Our target was a dehydratase from Pseudomonadota.

The target's sequence: MSAAPAEAVVAPTDLQVGHEASFSRTIAECDVYAFAGLTGDFAPQHMDEAAMRASAFGRRIAHGAMMVGFMSRASTMVTAGLSTTNKEETLVSLGYDRVRFLAPVFMGDTITVAYRVTAVDPVKRRTRAEVRITNESGTLVAVAENILQWVRNAAPAS

The starting binder, a 64-residue minibinder: HKTLAESILEHLKKLKEKLAKAGGKKAELLEAQIENLIDALEWEIKAGNAGEDIIRQLISIMNN

Folding the sequences together gives this model.
């Protein structure tokens, strides 16, 4: 009895170590208000300019957690061109490890989000990526490691 | 292109320079930010993503 050669383990959809995506965005007051309205996080460090003028920051600061939302966009960007092989699978983010907010982000700051795949596990169908966010001075404002998982869809009922 | 460990170390050095000139609540904020960056760099070292030169420079920063 002859078995067909075992197929190579399918890597997550062409995604390989070194694959990257990046984008830049100027953070506006409306972004902060939208995030506050969506999440309910109206803490005065984000909302009250007069109070923050007296602080060590001198101005309102954007929510640190908003940066993770931009990391999520970057993860979508890095995988966007891979749709041709994922009809059998669903991509999910398993999370972010070692999230750090390393510098404040002020309204009017332009941030750059850079996402780079650092590891691919074809058996688990999982990737790890280094994510970093910098401001226009090149200062790191946030970092994390993102973990993506491809989950096989159920076969259609016949 | 710069590794994450290299970028963190550059940021650390800039904050140390600012701290040397700061007082009061600005100095306290800078100290917290420096500690946060040190923690982030220690993770990169633990993961094997930092060379000996970066480790040596971190030790120097922590001893000053």
């Amino acid at each position: 009895m002859s078995a067909a050669p075992a197929e190579a383990v399918v890597a997550p959809t062409d995604l390989q170590v070194g694959h990257e995506a990046s984008f830049s965005r100027t953070i506006a007051e409306c972004d902060v208000y939208a995030f506050a309205g969506l999440t309910g996080d109206f803490a005065p460090q984000h909302m009250d300019e007069a109070a923050m003028r007296a602080s060590a920051f001198g101005r309102r600061i954007a929510h640190g957690a908003m940066m993770v939302g931009f990391m999520s966009r970057a993860s979508t960007m890095v995988t966007a061109g891979l749709s041709t092989t994922n009809k059998e699978e669903t991509l999910v983010s398993l999370g972010y490890d070692r999230v750090r907010f390393l510098a404040p982000v002020f309204m009017g700051d332009t941030i750059t989000v850079a996402y780079r795949v650092t590891a691919v596990d074809p058996v688990k169908r999982r990737t790890r990526a280094e994510v970093r966010i910098t401001n226009e001075s090149g200062t790191l404002v946030a970092v994390a490691e993102n973990i993506l998982q491809w989950v096989r869809n159920a076969a259609p009922a016949s | 292109h710069k590794t994450l460990a290299e970028s963190i170390l550059e940021h650390l050095k800039k904050l140390k320079e600012k701290l040397a000139k700061a007082g009061g609540k600005k100095a306290e904020l800078l100290e917290a930010q420096i500690e946060n960056l040190i923690d982030a760099l220690e993770w990169e070292i633990k993961a094997g993503n930092a060379g000996e030169d970066i480790i040596r420079q971190l030790i120097s920063i922590m001893n000053n």

The site combined a strand surface bearing Glu130, Arg132 and Val143 with several loops, including Ala56 and Phe57, the stretch from Arg98 to Pro104, and Gly138 to Leu140. The binder's first helix lay against the strands and Leu140, while its second ran from the target's Ala56 to Arg98.

All structures and outcomes here came from computational prediction, and none was measured. Each mutant was built on the best design so far, which we will call the baseline, and compared with it.

## Mutant 1: positions 36 and 43

As a result of Asn36Tyr and Trp43Asp, much of the predicted affinity was lost. The binder's Asn36 had hydrogen-bonded to the target's Arg100 and the backbone of Phe101, while Trp43 rested against Arg98. The mutant could not be placed reliably. Tyrosine may have been too bulky for the amide's role, and aspartate lacked tryptophan's broad face, but their effects could not be separated.

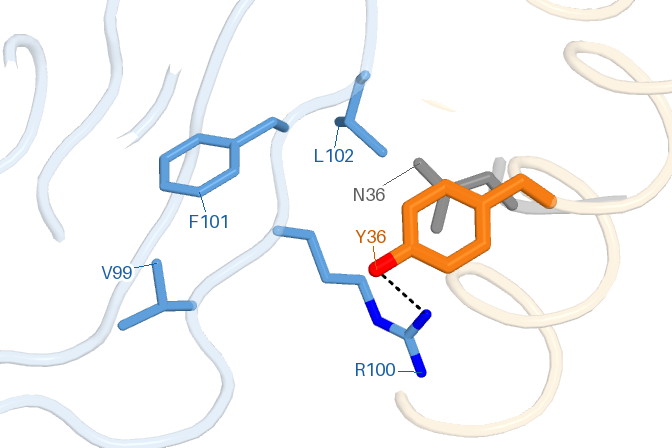
Asn36Tyr near the target's Arg100 and Phe101, with the old side chain gray, the new one orange and target residues blue. The close-ups each come from a single predicted structure, whose polar contacts are dashed; the text follows the consensus of the predictions, so the two can differ.

## Mutant 2: positions 4 and 43

For Leu4Tyr with Trp43Tyr, the predicted outcome was a large loss of affinity. Leu4, in the first helix, had nestled among the target's Glu130, Arg132, Leu140 and Val143. No trustworthy pose emerged. A rigid ring might have fitted that spot poorly, though the smaller aromatic facing Arg98 could also have contributed.

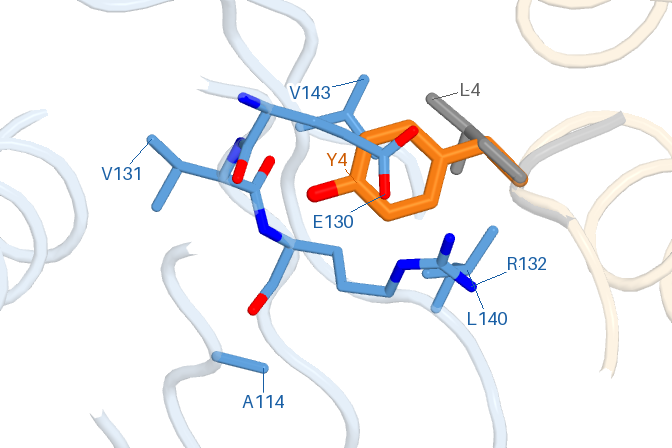
Leu4Tyr, overlaid on the earlier design's pose, near the target's Glu130, Arg132, Leu140 and Val143.

## Mutant 3: positions 3 and 4

The Thr3Asp and Leu4Glu mutant looked like a worse binder than the baseline in the prediction. Thr3 had only grazed the target's Arg132, and neither new acid kept a steady contact. The binder shifted, so that its Glu44 and Asp53 paired with Arg132 while Lys2 and Ser7 lost their hydrogen bonds to it. Despite the nearby arginine, this patch seemed to prefer nonpolar packing to added charge.

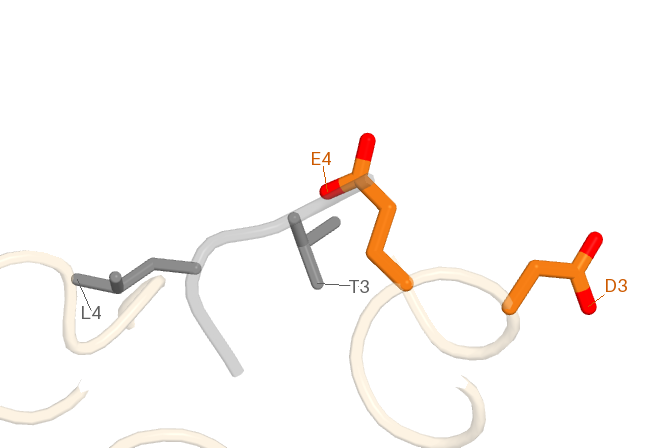
Leu4Glu and Thr3Asp, with the old binder overlaid on the new pose and no target residue near enough to draw.

## Mutant 4: position 43

After Trp43Leu, predicted binding deteriorated. Where tryptophan had leaned on the target's Arg98, leucine only brushed Arg98 and Arg100. The pose moved, giving the binder's Glu44 a salt bridge to Arg98, but its Lys2 and Leu4 came away from Arg132. In this background, the large ring may have helped hold the binder in register.

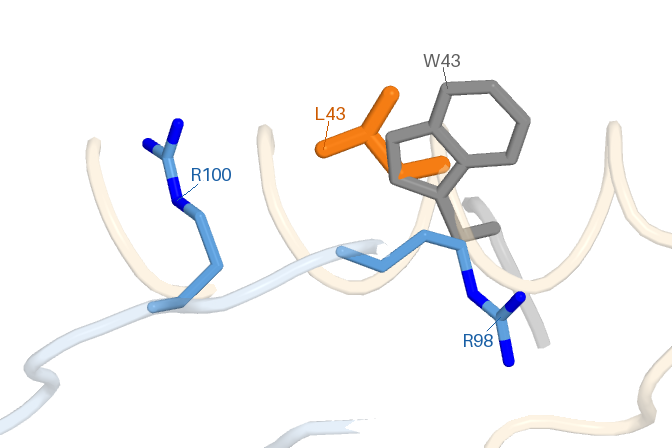
Trp43Leu beside the target's Arg98 and Arg100.

## Mutant 5: positions 17, 33 and 37

With Glu17Arg, Gln33Met and Leu37Thr in place, the complex was expected to form more readily. Position 17 had no steady target contact before or after. In the second helix, Gln33 had hardly reached the target's Pro104, whereas methionine packed against both Ala103 and Pro104, and Thr37 largely gave up leucine's contact with Leu102.

The first helix adjusted too: its His11 left Thr139 and hydrogen-bonded to the backbone of the target's Leu102, and its Lys14 bonded to that of Gly138. A flexible, nonpolar methionine plausibly suited the alanine and proline, but no mutation was tested alone. All three went into the new baseline.

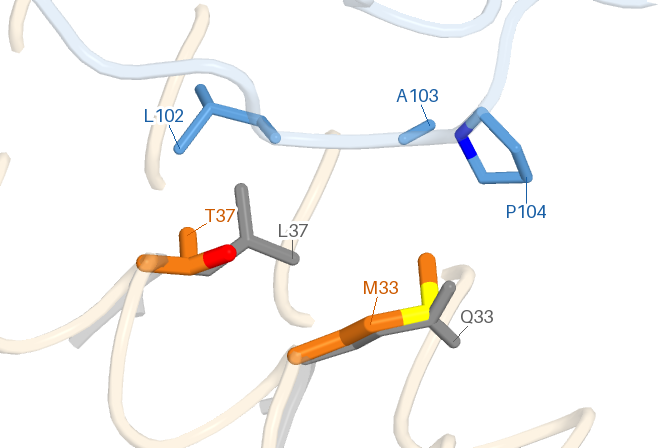
Gln33Met and Leu37Thr alongside the target's Leu102, Ala103 and Pro104.

## Mutant 6: positions 29 and 49

With Leu29Val and Asn49Gln, the binder was predicted to hold the target far less firmly. Leu29 had covered the target's Ala56 and Phe57, while the binder's loop residue Asn49 lay at the fringe of Arg98. No dependable pose was found. Valine, shorter and less comfortable in a helix, was a reasonable suspect, though the glutamine could not be cleared.

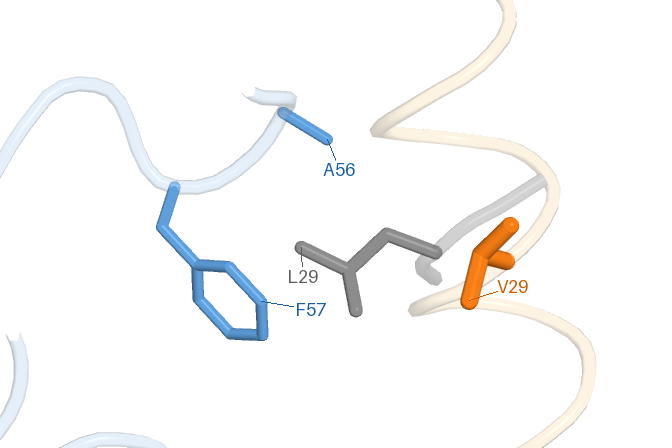
Leu29Val, overlaid on the earlier design's pose, by the target's Ala56 and Phe57.

## Mutant 7: positions 39, 40 and 47

Following Asp39Phe, Ala40Pro and Ala47Leu, predicted affinity fell sharply. In this baseline Asp39 had skimmed the target's Arg100, Ala40 had packed against it, and Ala47 had met Arg98. The mutant had no credible placement. Proline could have disrupted the second helix, and the two larger side chains could have crowded the arginines.

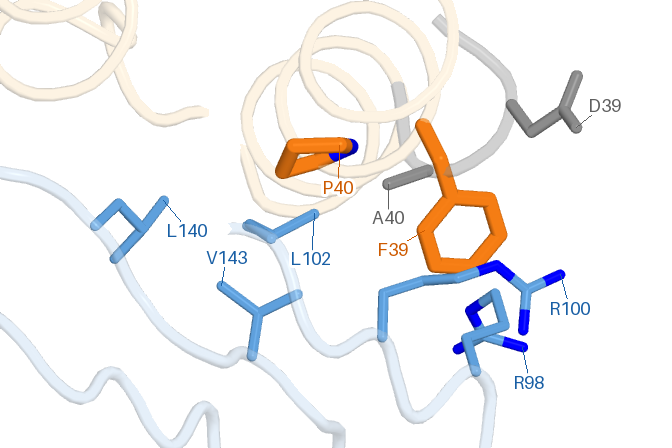
Ala40Pro and Asp39Phe near the target's Arg98, Arg100 and Leu102.

## Mutant 8: position 43

For Trp43Leu on this baseline, the prediction was a loss of affinity. Leucine did pack against the target's Arg98, as tryptophan had, but the binder moved. Its Asp53 paired with Arg132 while approaching the like-charged Glu130, and Leu4 left Arg132 and Val143. Keeping the local contact was apparently not enough to preserve the wider interface.

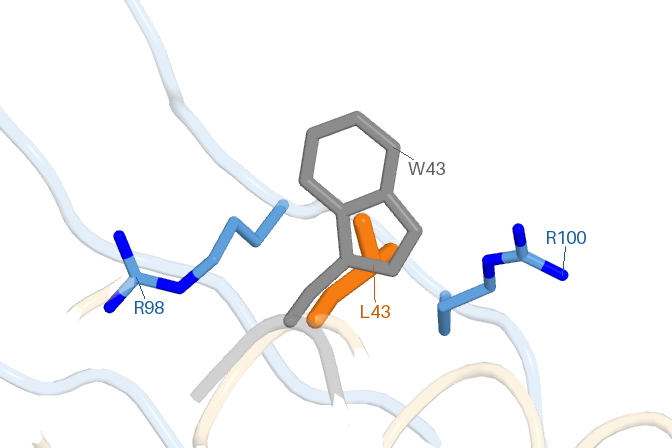
Trp43Leu with the target's Arg98 and Arg100.

## Mutant 9: position 4

The Leu4Met mutant looked like a far better binder than the baseline in the model. Methionine touched the same target residues as leucine: Glu130, Arg132 and Val143. The binder's Ile8 gained packing on Val143, although Lys14 lost its bond to Gly138.

These modest changes did not fully explain so large a gain. Perhaps an unbranched, flexible chain settled better between the valine and the aliphatic stems of the charged residues. Met4 was carried forward.

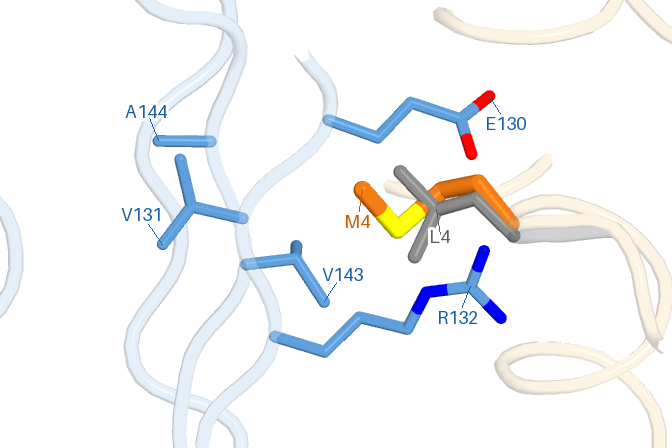
Leu4Met among the target's Glu130, Arg132 and Val143.

## Mutant 10: positions 3 and 40

Predicted binding after Thr3Ile and Ala40Gly deteriorated severely. Thr3 had bonded through its backbone to the target's Arg132, and Ala40 had sat against Arg100. No reliable pose remained. Glycine removed the packing methyl group and may have loosened the helix, while isoleucine removed a hydroxyl that might have capped the first helix.

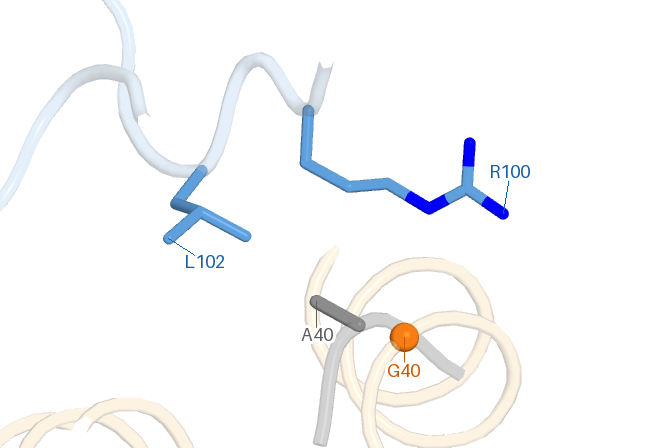
Ala40Gly next to the target's Arg100 and Leu102.

## Mutant 11: positions 26 and 49

Once the binder carried Lys26Pro and Asn49His, the complex was expected to form much less readily. Lys26 had only glanced off the target's Ala56, and Asn49 off Arg98, yet the mutant could not be positioned with confidence. Such light contacts explained little. Proline may have distorted the start of the second helix, or the loop may have needed asparagine's backbone flexibility.

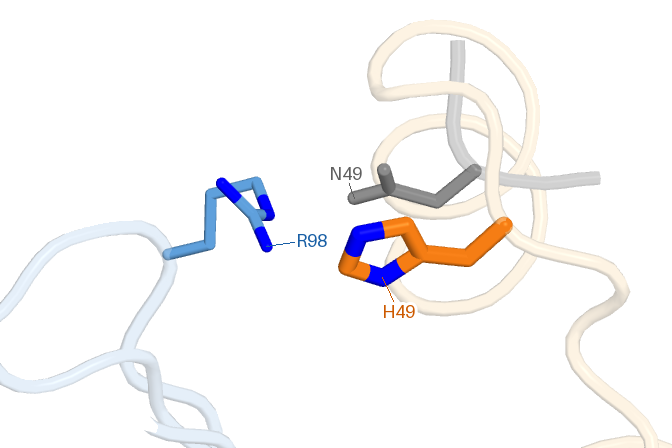
Asn49His near the target's Arg98.

## Mutant 12: positions 2 and 29

With Lys2Glu and Leu29Ile, the modelled binder held the target less firmly. Position 2 kept its backbone hydrogen bond to the target's Arg132, and isoleucine still packed on Ala56 and Phe57, so the contacts offered no explanation. Isoleucine shares valine's branching next to the backbone, which might be unwelcome here, but the charge reversal could equally have mattered.

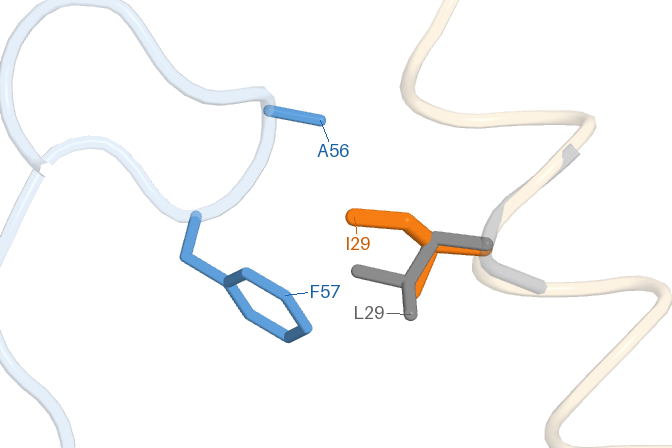
Leu29Ile against the target's Ala56 and Phe57.

## Mutant 13: position 39

As a result of Asp39Glu, predicted affinity dropped steeply. Aspartate had formed a salt bridge with the target's Arg100 in this baseline, and glutamate kept it. But the pose shifted: the binder's Met4 left Glu130 and Arg132, Lys2 lost its hydrogen bond, and Asp53 moved in beside those target residues. One extra methylene seemingly preserved the ion pair at the cost of the overall fit.

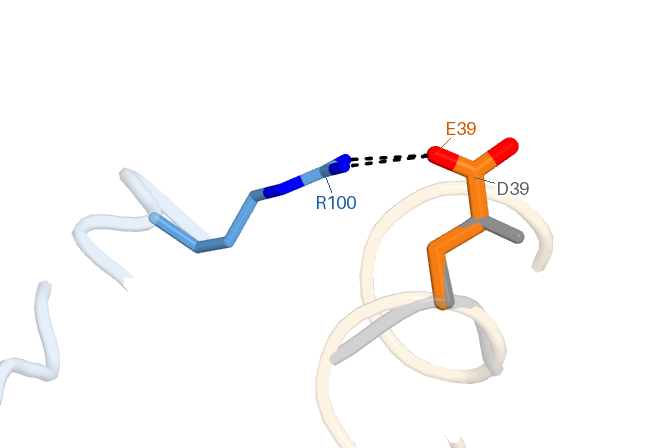
Asp39Glu facing the target's Arg100.

## Mutant 14: positions 11, 14 and 43

For His11Arg, Lys14Phe and Trp43Met, the predicted outcome was essentially unchanged affinity. Arg11 kept histidine's hydrogen bond to the backbone of the target's Leu102, but packed on Thr139 instead of Leu102 and Leu140. Phe14 lost lysine's faint contact with Gly138. Met43 reached Arg100 as well as Arg98, while the binder's Met33 slipped off Ala103. Gains and losses may have cancelled, and the baseline stayed.

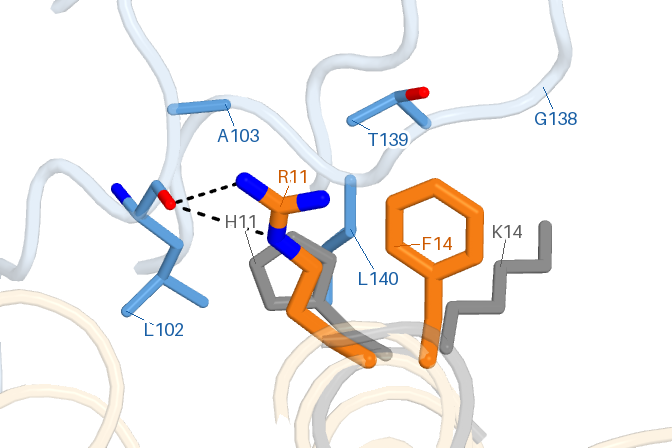
His11Arg and Lys14Phe near the target's Leu102, Gly138, Thr139 and Leu140.

## Mutant 15: positions 25 and 26

The Lys25Tyr and Lys26Met mutant looked, computationally, like a weaker binder than the baseline. Lys25 had hydrogen-bonded to the backbone of the target's Ala54 and packed on Ala56, and tyrosine kept only the packing. Position 26 remained marginal, and the binder's Ile8 lost Val143. The missing hydrogen bond was a plausible cause, since lysine's flexible amine suits an exposed carbonyl, though it was not isolated.

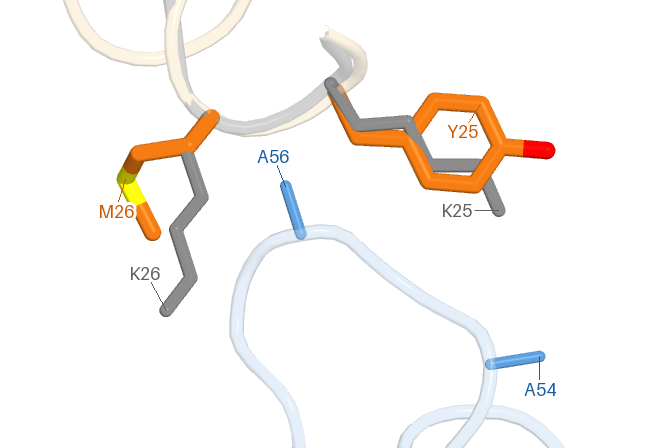
Lys25Tyr and Lys26Met by the target's Ala54 and Ala56.

## Mutant 16: position 43

After Trp43Leu in the Met4 baseline, predicted binding deteriorated greatly. Leucine took over tryptophan's packing on the target's Arg98, but the binder again slid. Its Asp53 moved against Arg132 and near Glu130, while Met4 lost both and Lys2 lost its hydrogen bond. The damage seemed to lie at the first helix, away from the mutation itself.

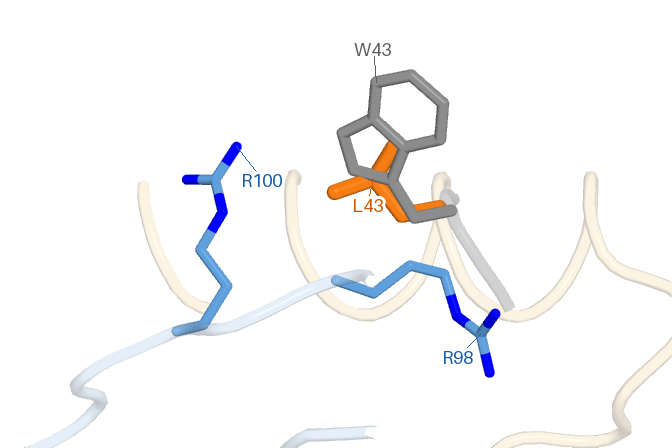
Trp43Leu near the target's Arg98 and Arg100.

## Mutant 17: position 63

With Asn63Gln, the complex was expected to form about as readily as before. Neither amide, at the end of the third helix, made steady contact with the target. That was consistent with a conservative change outside the interface, and the baseline was retained.

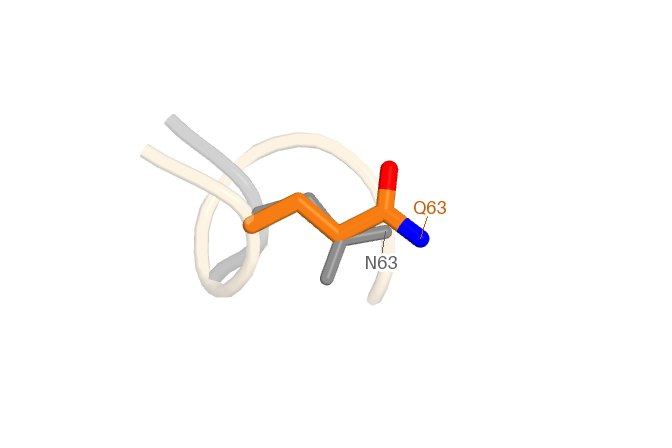
Asn63Gln, with no target residue close enough to be shown.

## Mutant 18: positions 27 and 43

With Ala27Lys and Trp43Leu, the binder was predicted to hold the target more firmly. Leucine packed on the target's Arg98 in place of tryptophan, the binder's Glu44 added packing there, and the first helix kept its contacts. Neither alanine nor lysine at position 27 steadily touched the target.

Trp43Leu alone had fared far worse on this same baseline, so Lys27 made the difference in that pairing, though the contacts did not reveal how. It might have acted through charge or helix stability, and it was never tried with Trp43. Both mutations were kept.

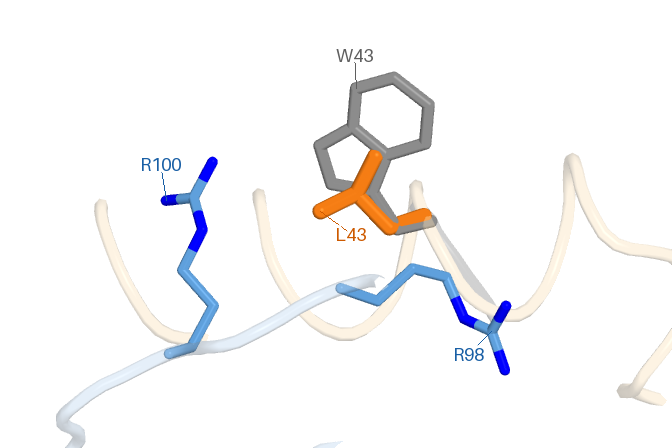
Trp43Leu alongside the target's Arg98 and Arg100.

## What the target asked for

That mutant was the best overall, with a confidently modelled interface and predicted binding far better than the start. It carried Leu4Met, Glu17Arg, Ala27Lys, Gln33Met, Leu37Thr and Trp43Leu.

The final sequence: HKTMAESILEHLKKLKRKLAKAGGKKKELLEAMIENTIDALELEIKAGNAGEDIIRQLISIMNN

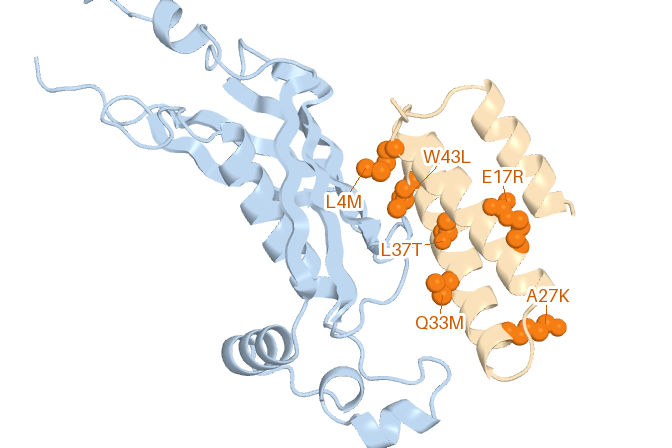
The final complex, with the target pale blue, the binder pale orange and side chains that differ from the start as orange spheres.

Along the first helix, the predictions favored flexible, nonpolar Met4 against the target's Glu130, Arg132 and Val143, the clearest gain from a single mutation. Around it, the binder's Lys2 backbone and Ser7 bonded to Arg132, and Ile8 covered Val143. Position 11 offered a hydrogen bond to the target's Leu102 backbone, as either histidine or arginine.

Along the second helix, they favored Lys25 for the target's Ala54 backbone, Leu29 for Ala56 and Phe57, and Met33 for Ala103 and Pro104, although these preferences came from combined mutations. The target's Arg100 was met by the amide of Asn36, the short acid Asp39 and the small Ala40. Its Arg98 took a salt bridge from Glu44 and packing from Ala47 and a large hydrophobic residue at 43, where leucine was favored only alongside Lys27.

The predictions argued against lengthening Asp39 or introducing Leu43 alone. More tentatively, they disfavored tyrosine or an acid at 4, valine or isoleucine at 29, proline or glycine in the second helix, and replacing Asn49. Above all, they favored keeping both helices seated together, since a preserved local contact did not make up for pulling the first helix off the target's Arg132.